Student: The target is an Mth938-like domain-containing protein from Arenimonas: MQITQELPDFRYLCRGVSAGGVLVNERELRASFLLTPHELVEDWTLDTLTAADDAHWQRVLDLQPALFILGTGDVQAFPAPKQLAFFLQRGIGFETMNNAAAARTFNILAQEGRNVVAGFLIAQ

The starting nanobody, numbered sequentially along its chain, is: QVQLVESGGGSAQPGGSLRLSCAVSGSTSDILAMGWFRQAPGKQRELVARILRFASYINYADSVKGRFTISRDNGWNTVYLQSNSLKPEDSAVYYCNVKADEDPTGPTPEYWGQGTQVTVSS

Predicted complex (target, then binder):
């Protein structure tokens, strides 16, 4: 039986964003990834928002988010209506923003103990 | 730097309303979040409501949901707390809080106002 609650602390903070990657704690990640306050998923092979398919989104669902925030690179990209509907029909908040904004927003939410998943798109 | 001045506190009867304001002076382009916290005597400071610059999600304490509304002006120079249906349990010093992006690494620096007293008669 799993006790459902927000985890009592966080293990990951975003410590910097550059054109080539995102510094998570002591590691610079140079390819797209998913992050929760307690998990880092590095094998998320998605370069652009328009290339995302249901398999990419299923990786997000597997982390059981209440809110998914997506850093879409240096500049905010806007999801298609179908992409928004994928999360809305499941009761999950979905927000896109540039990577710097996503990193800062993730840190605030993680420190508040919120059930957030952040994705970061890092173009190769 | 950033300075915060709260106003709008005072006394109310149960079921009444008060509107708190927090004037933010200094650099507002770096603001990531604004919020209201409260602290009753002998209790820990608790979050009441918080808004984010880059997301629409608003965090309210369960005890105030449906009764309190946080808002701000377009320039992020003022944050408001409209406090309706007040209860004696809402009596506390209310503090304005701002999180700003002075350093994108690690924890985000915070700024606090001096506080404004809200007293709801029992």
């Amino acid at each position: 039986m799993q006790i459902t609650q927000e985890l009592p602390d966080f293990r990951y903070l975003c410590r910097g964003v550059s054109a080539g990657g995102v510094l998570v704690n002591e590691r610079e990640l140079r390819a797209s990834f998913l992050l929760t306050p307690h998990e880092l998923v590095e094998d998320w092979t998605l370069d652009t928002l328009t290339a995302a398919d249901d398999a990419h989104w299923q990786r997000v669902l597997d982390l059981q988010p209440a809110l998914f925030i997506l850093g879409t690179g240096d500049v905010q990209a806007f999801p298609a209506p179908k992409q928004l509907a994928f999360f809305l029909q499941r009761g999950i908040g979905f927000e896109t923003m540039n990577n710097a904004a996503a990193a800062r927003t993730f840190n605030i939410l993680a420190q508040e103990g919120r059930n957030v998943v952040a994705g970061f798109l890092i173009a190769q | 730097q950033v300075q915060l001045v709260e106003s709008g506190g005072g006394s109310a009867q149960p079921g009444g309303s008060l509107r708190l304001s927090c004037a933010v002076s200094g650099s507002t382009s770096d603001i990531l979040a604004m919020g209201w916290f409260r602290q009753a005597p002998g209790k820990q400071r608790e979050l009441v409501a918080r808004i984010l610059r880059f997301a629409s999600y608003i965090n309210y304490a369960d005890s105030v949901k449906g009764r309190f509304t946080i808002s701000r002006d377009n320039g992020w120079n003022t944050v408001y707390l409209q406090s309706n249906s007040l209860k004696p349990e809402d009596s506390a010093v209310y503090y304005c809080n701002v999180k700003a992006d002075e350093d994108p690494t690690g924890p985000t620096p915070e700024y606090w106002g001096q506080g404004t007293q809200v007293t709801v008669s029992s």

Where do they meet?

Tutor: The binder's CDR1 and CDR3 touch a target helix at R104 and I108. CDR2 reaches the same helix from A101 to E112, plus strand residues L67 and E95 and loop residue R114. All structures and binding effects here are computed estimates that only experiments could confirm. Each design is compared with the parent, the best so far.

Student: Is T108->V in CDR3 expected to keep, gain or lose binding?

Tutor: Likely to gain, so it becomes the parent. The threonine has no steady contact, whereas valine packs against the target's I108 and makes a backbone hydrogen bond to Q111. Pairing two nonpolar side chains may help, although binder N59 loses its hydrogen bonds.

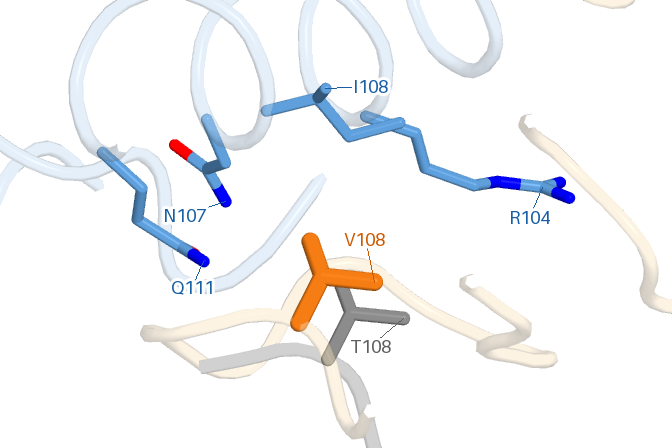
T108->V near target R104, N107, I108 and Q111, with the old side chain gray, the new one orange and target residues blue. The close-ups each come from a single predicted structure, whose polar contacts are dashed; a bond that most other predictions lack is treated as absent in the text.

Student: Which direction does binding move with A33->F/G106->R?

Tutor: Downward, by prediction. In CDR1, alanine only grazes target I108, while phenylalanine covers T105, I108 and L109. In CDR3, position 106's backbone bond moves from target N107 to R104. The pose shifts and binder F54 leaves A101, so the added bulk may displace existing contacts.

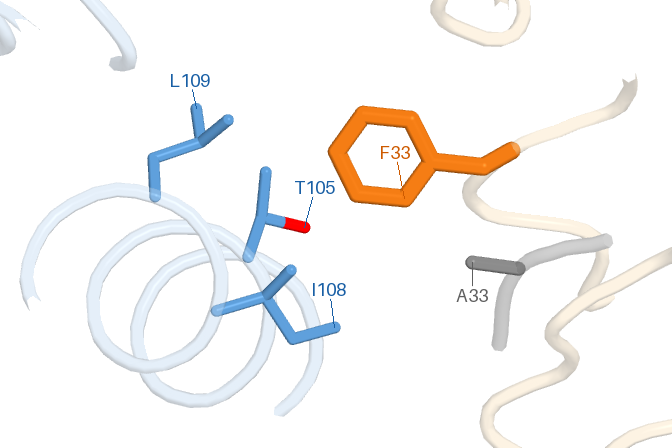
A33->F beside target T105, I108 and L109.

Student: How would N59->Y/D103->S change the interaction?

Tutor: It is predicted to strengthen it, and both swaps carry forward. In CDR2, asparagine hardly reaches the target's E112 and R114, but tyrosine lies against R114, as aromatic rings often do with arginine. CDR3 position 103 only brushes R104 either way. The swaps come together, so neither gets sole credit.

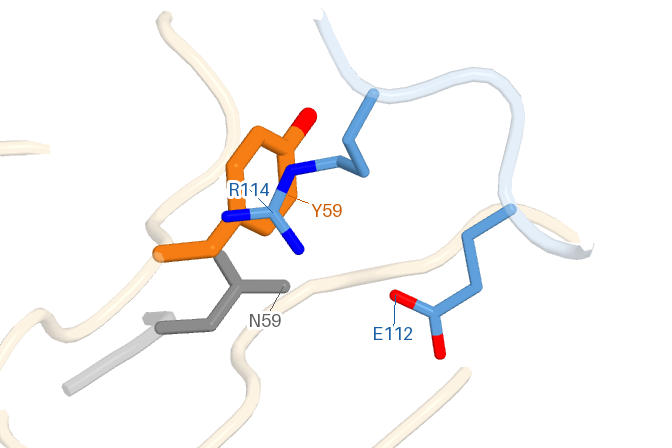
N59->Y beside target E112 and R114.

Student: Does A55->L/S56->G in CDR2 damage binding?

Tutor: It does; predicted binding suffers badly. Leucine adds target L67 to alanine's contact with E95, but glycine gives up serine's side-chain and backbone hydrogen bonds to E95. Extra packing apparently cannot replace that polar anchor, though leucine's bulk could also contribute.

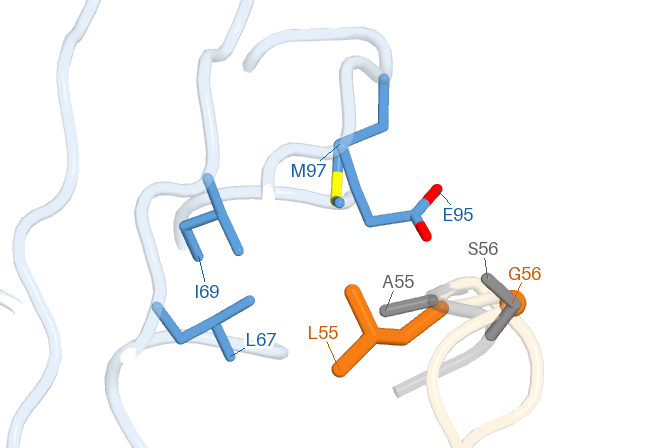
A55->L/S56->G near target L67, I69, E95 and M97.

Student: Should Y59->R/S103->R keep, gain or lose binding?

Tutor: Likely to lose. R59 trades tyrosine's packing on target R114 for a salt bridge and a hydrogen bond with E112. R103, like serine, just skims target R104. Both new charges sit near target arginines, which may offset the salt bridge.

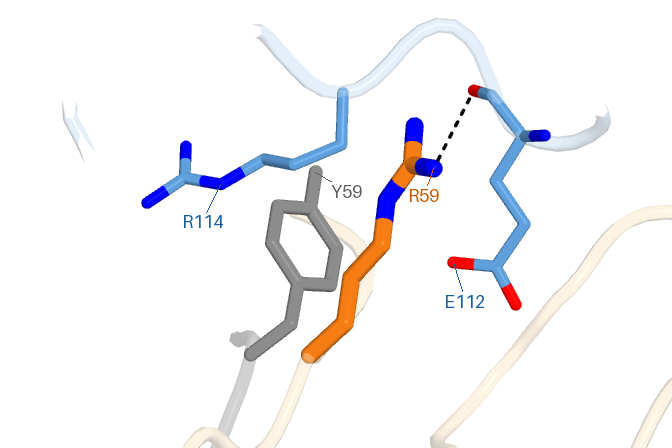
Y59->R beside target E112 and R114.

Student: Which way does binding go with K99->I in CDR3?

Tutor: Downward, in the prediction. Both side chains rest on target I108, but the binder's D101 and P104 lose backbone bonds to R104 and G16. Lysine may help position the loop in a way that branched isoleucine cannot.

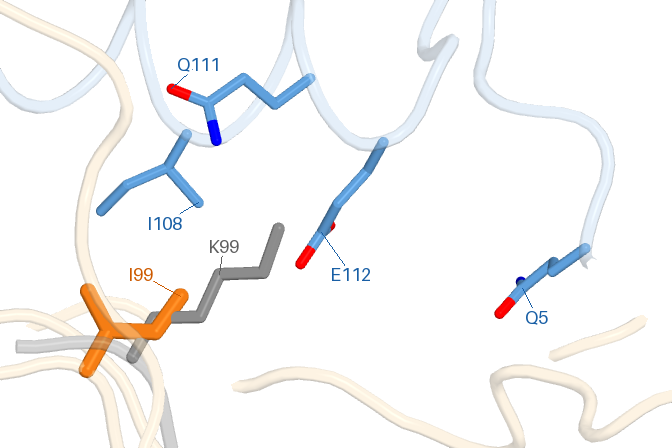
K99->I near target Q5, I108, Q111 and E112.

Student: What would F54->N in CDR2 do to the interaction?

Tutor: It is expected to weaken it. Asparagine still touches target A101, but a small polar amide probably covers that nonpolar spot less well than a ring. Several CDR3 contacts also disappear.

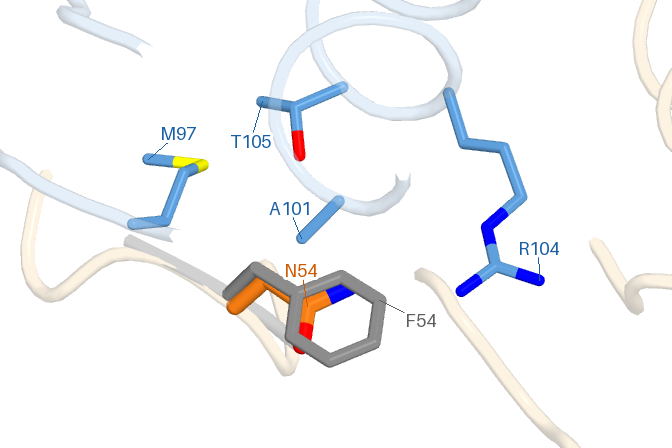
F54->N near target M97, A101, R104 and T105.

Student: Does L52->G/S103->Q harm binding?

Tutor: Yes, the predicted loss is large. In the parent, CDR2's L52 sits against target L109, while S103 hardly touches R104. The variant has no reliable pose to inspect. Removing leucine plausibly leaves a hydrophobic gap, but that swap is not isolated.

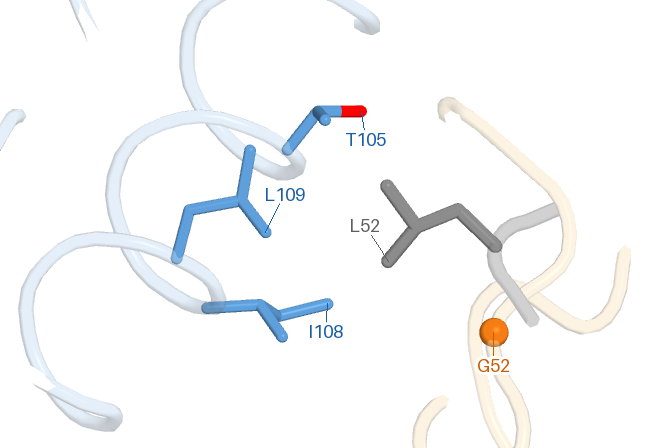
L52->G near target T105, I108 and L109.

Student: Is P104->K in CDR3 likely to keep, gain or lose binding?

Tutor: Likely to keep it, so the parent stays. Proline packs against target A103 and R104 and bonds backbone to backbone with G16. Lysine loses these contacts and brings a like charge near R104. The contacts don't explain why this costs so little.

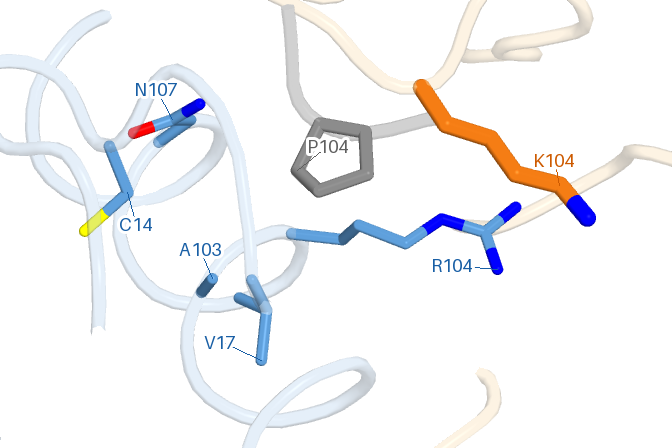
P104->K near target C14, V17, A103, R104 and N107.

Student: Where does K99->Q move binding?

Tutor: Sharply downward, as modelled. Glutamine still lies on target I108, while binder R50 comes near the like-charged R114. Since isoleucine also falls short, lysine's length or charge may matter, though the contacts don't explain the size of this drop.

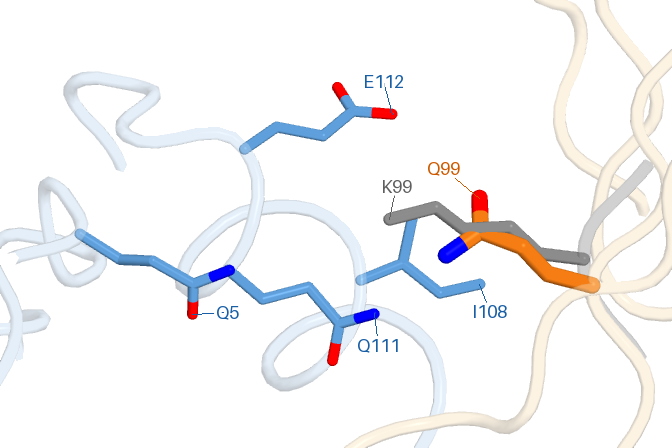
K99->Q near target Q5, I108, Q111 and E112.

Student: How would L52->K/A55->S affect the interaction?

Tutor: It is predicted to weaken it greatly. The parent's L52 and A55 pack against target L109 and E95, and the variant finds no dependable pose. A charge on that hydrophobic patch is probably costly, but serine may share the blame.

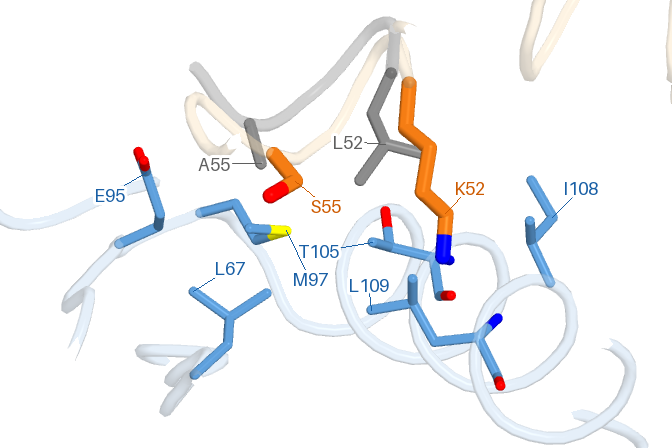
L52->K/A55->S laid onto the parent's pose, near target L67, E95, M97, T105, I108 and L109.

Student: Does A55->S/Y59->Q damage binding?

Tutor: It does; computed binding falls a long way. Serine only grazes target E95 and M97, where alanine packs on E95, and binder Y57 loses its backbone bond to E95. Glutamine keeps the packing on R114 and adds a hydrogen bond. That points toward disruption around E95, although losing the ring could matter too.

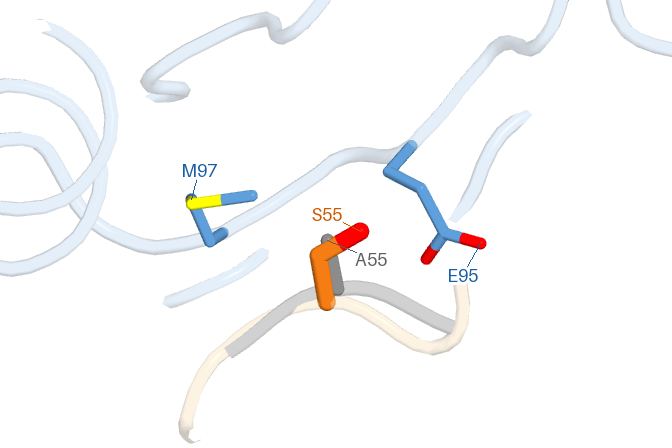
A55->S beside target E95 and M97.

Student: Would S103->T keep, gain or lose binding?

Tutor: Likely to keep it, and the parent is unchanged. Serine scarcely meets target R104, and threonine makes no lasting contact. Binder P104 loses its hold on G16 and A103, again suggesting that this stretch contributes little.

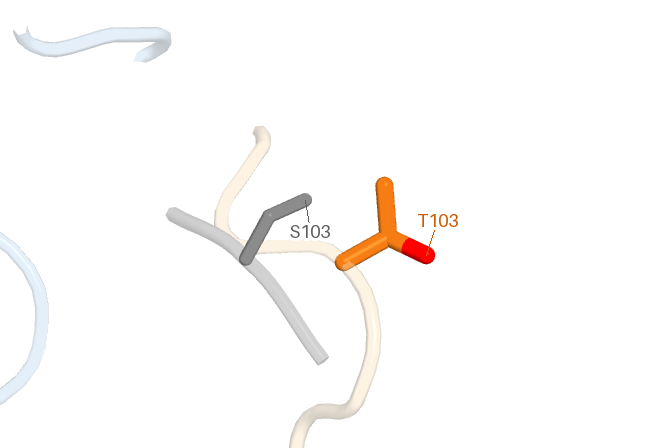
S103->T, with no target residue close enough to be drawn.

Student: Which direction does binding take with R50->K/Y57->D in CDR2?

Tutor: Steeply downward, by prediction. The parent's R50 forms a salt bridge with target E112, while Y57 packs against L67 and bonds to E95 through its backbone. No convincing pose emerges for the variant. Aspartate would remove a ring and put negative charge near E95, and lysine might pair less well with E112.

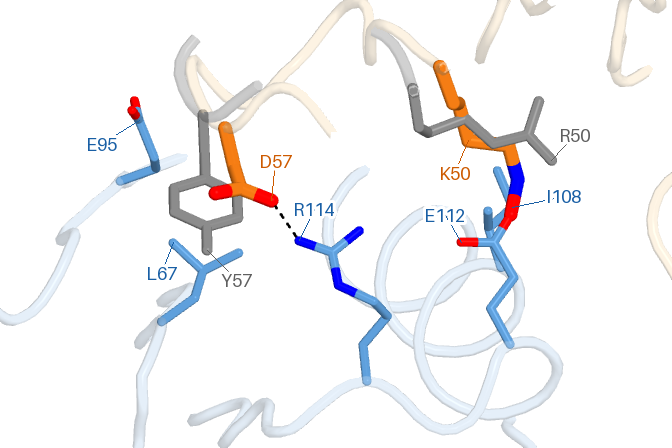
R50->K/Y57->D near target L67, E95, I108, E112 and R114.

Student: How would L32->S/V108->T change the interaction?

Tutor: It is predicted to strengthen it, giving a new parent. In CDR1, serine only brushes target R104 and I108, which leucine packs against. The restored threonine gives up valine's packing on N107 and I108 and its bond to Q111. Binder Y57 regains target L109, so CDR2 may settle better, but the contacts don't fully explain the gain. Valine's earlier benefit may depend on its surroundings.

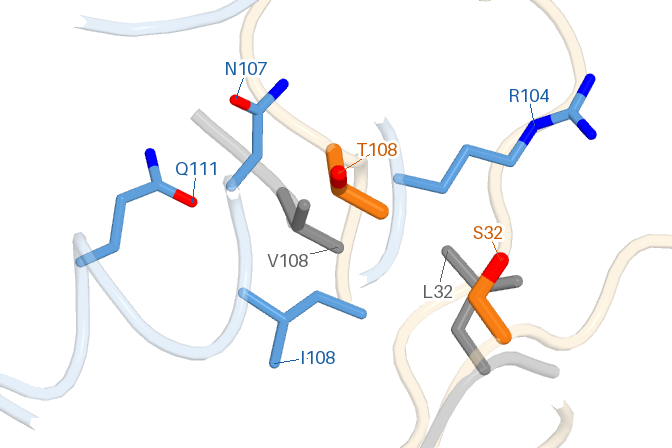
L32->S/V108->T near target R104, N107, I108 and Q111.

Student: Which design is best overall?

Tutor: That last one, which carries L32->S/N59->Y/D103->S relative to the start. Its predicted binding is far better than the starting design's, with a confidently modelled interface. Its sequence is: QVQLVESGGGSAQPGGSLRLSCAVSGSTSDISAMGWFRQAPGKQRELVARILRFASYIYYADSVKGRFTISRDNGWNTVYLQSNSLKPEDSAVYYCNVKADESPTGPTPEYWGQGTQVTVSS

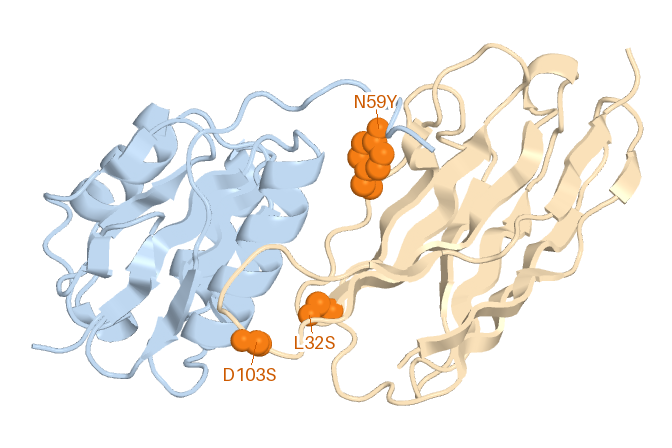
The final complex, with the target pale blue, the binder pale orange and side chains that differ from the start as orange spheres.

Student: What does this target want from a binder?

Tutor: The predictions favor a CDR2 that combines nonpolar packing with polar anchors. The binder's L52 covers target L109, F54 covers A101, and Y57 spans L67 and L109. Small A55 and hydrogen-bonding S56 meet E95, R50 pairs with E112, and aromatic Y59 lies against R114. Outside CDR2, they favor lysine at 99 and small A33, both against target I108.

They disfavor replacing K99 or making position 54 small and polar. From paired swaps, and so less certainly, they also disfavor glycine or charge at 52, acid at 57, changes at 55 and 56, and extra bulk at 33 and 106. Binder positions 103 and 104 tolerate some change, and added contacts alone do not guarantee better predicted binding.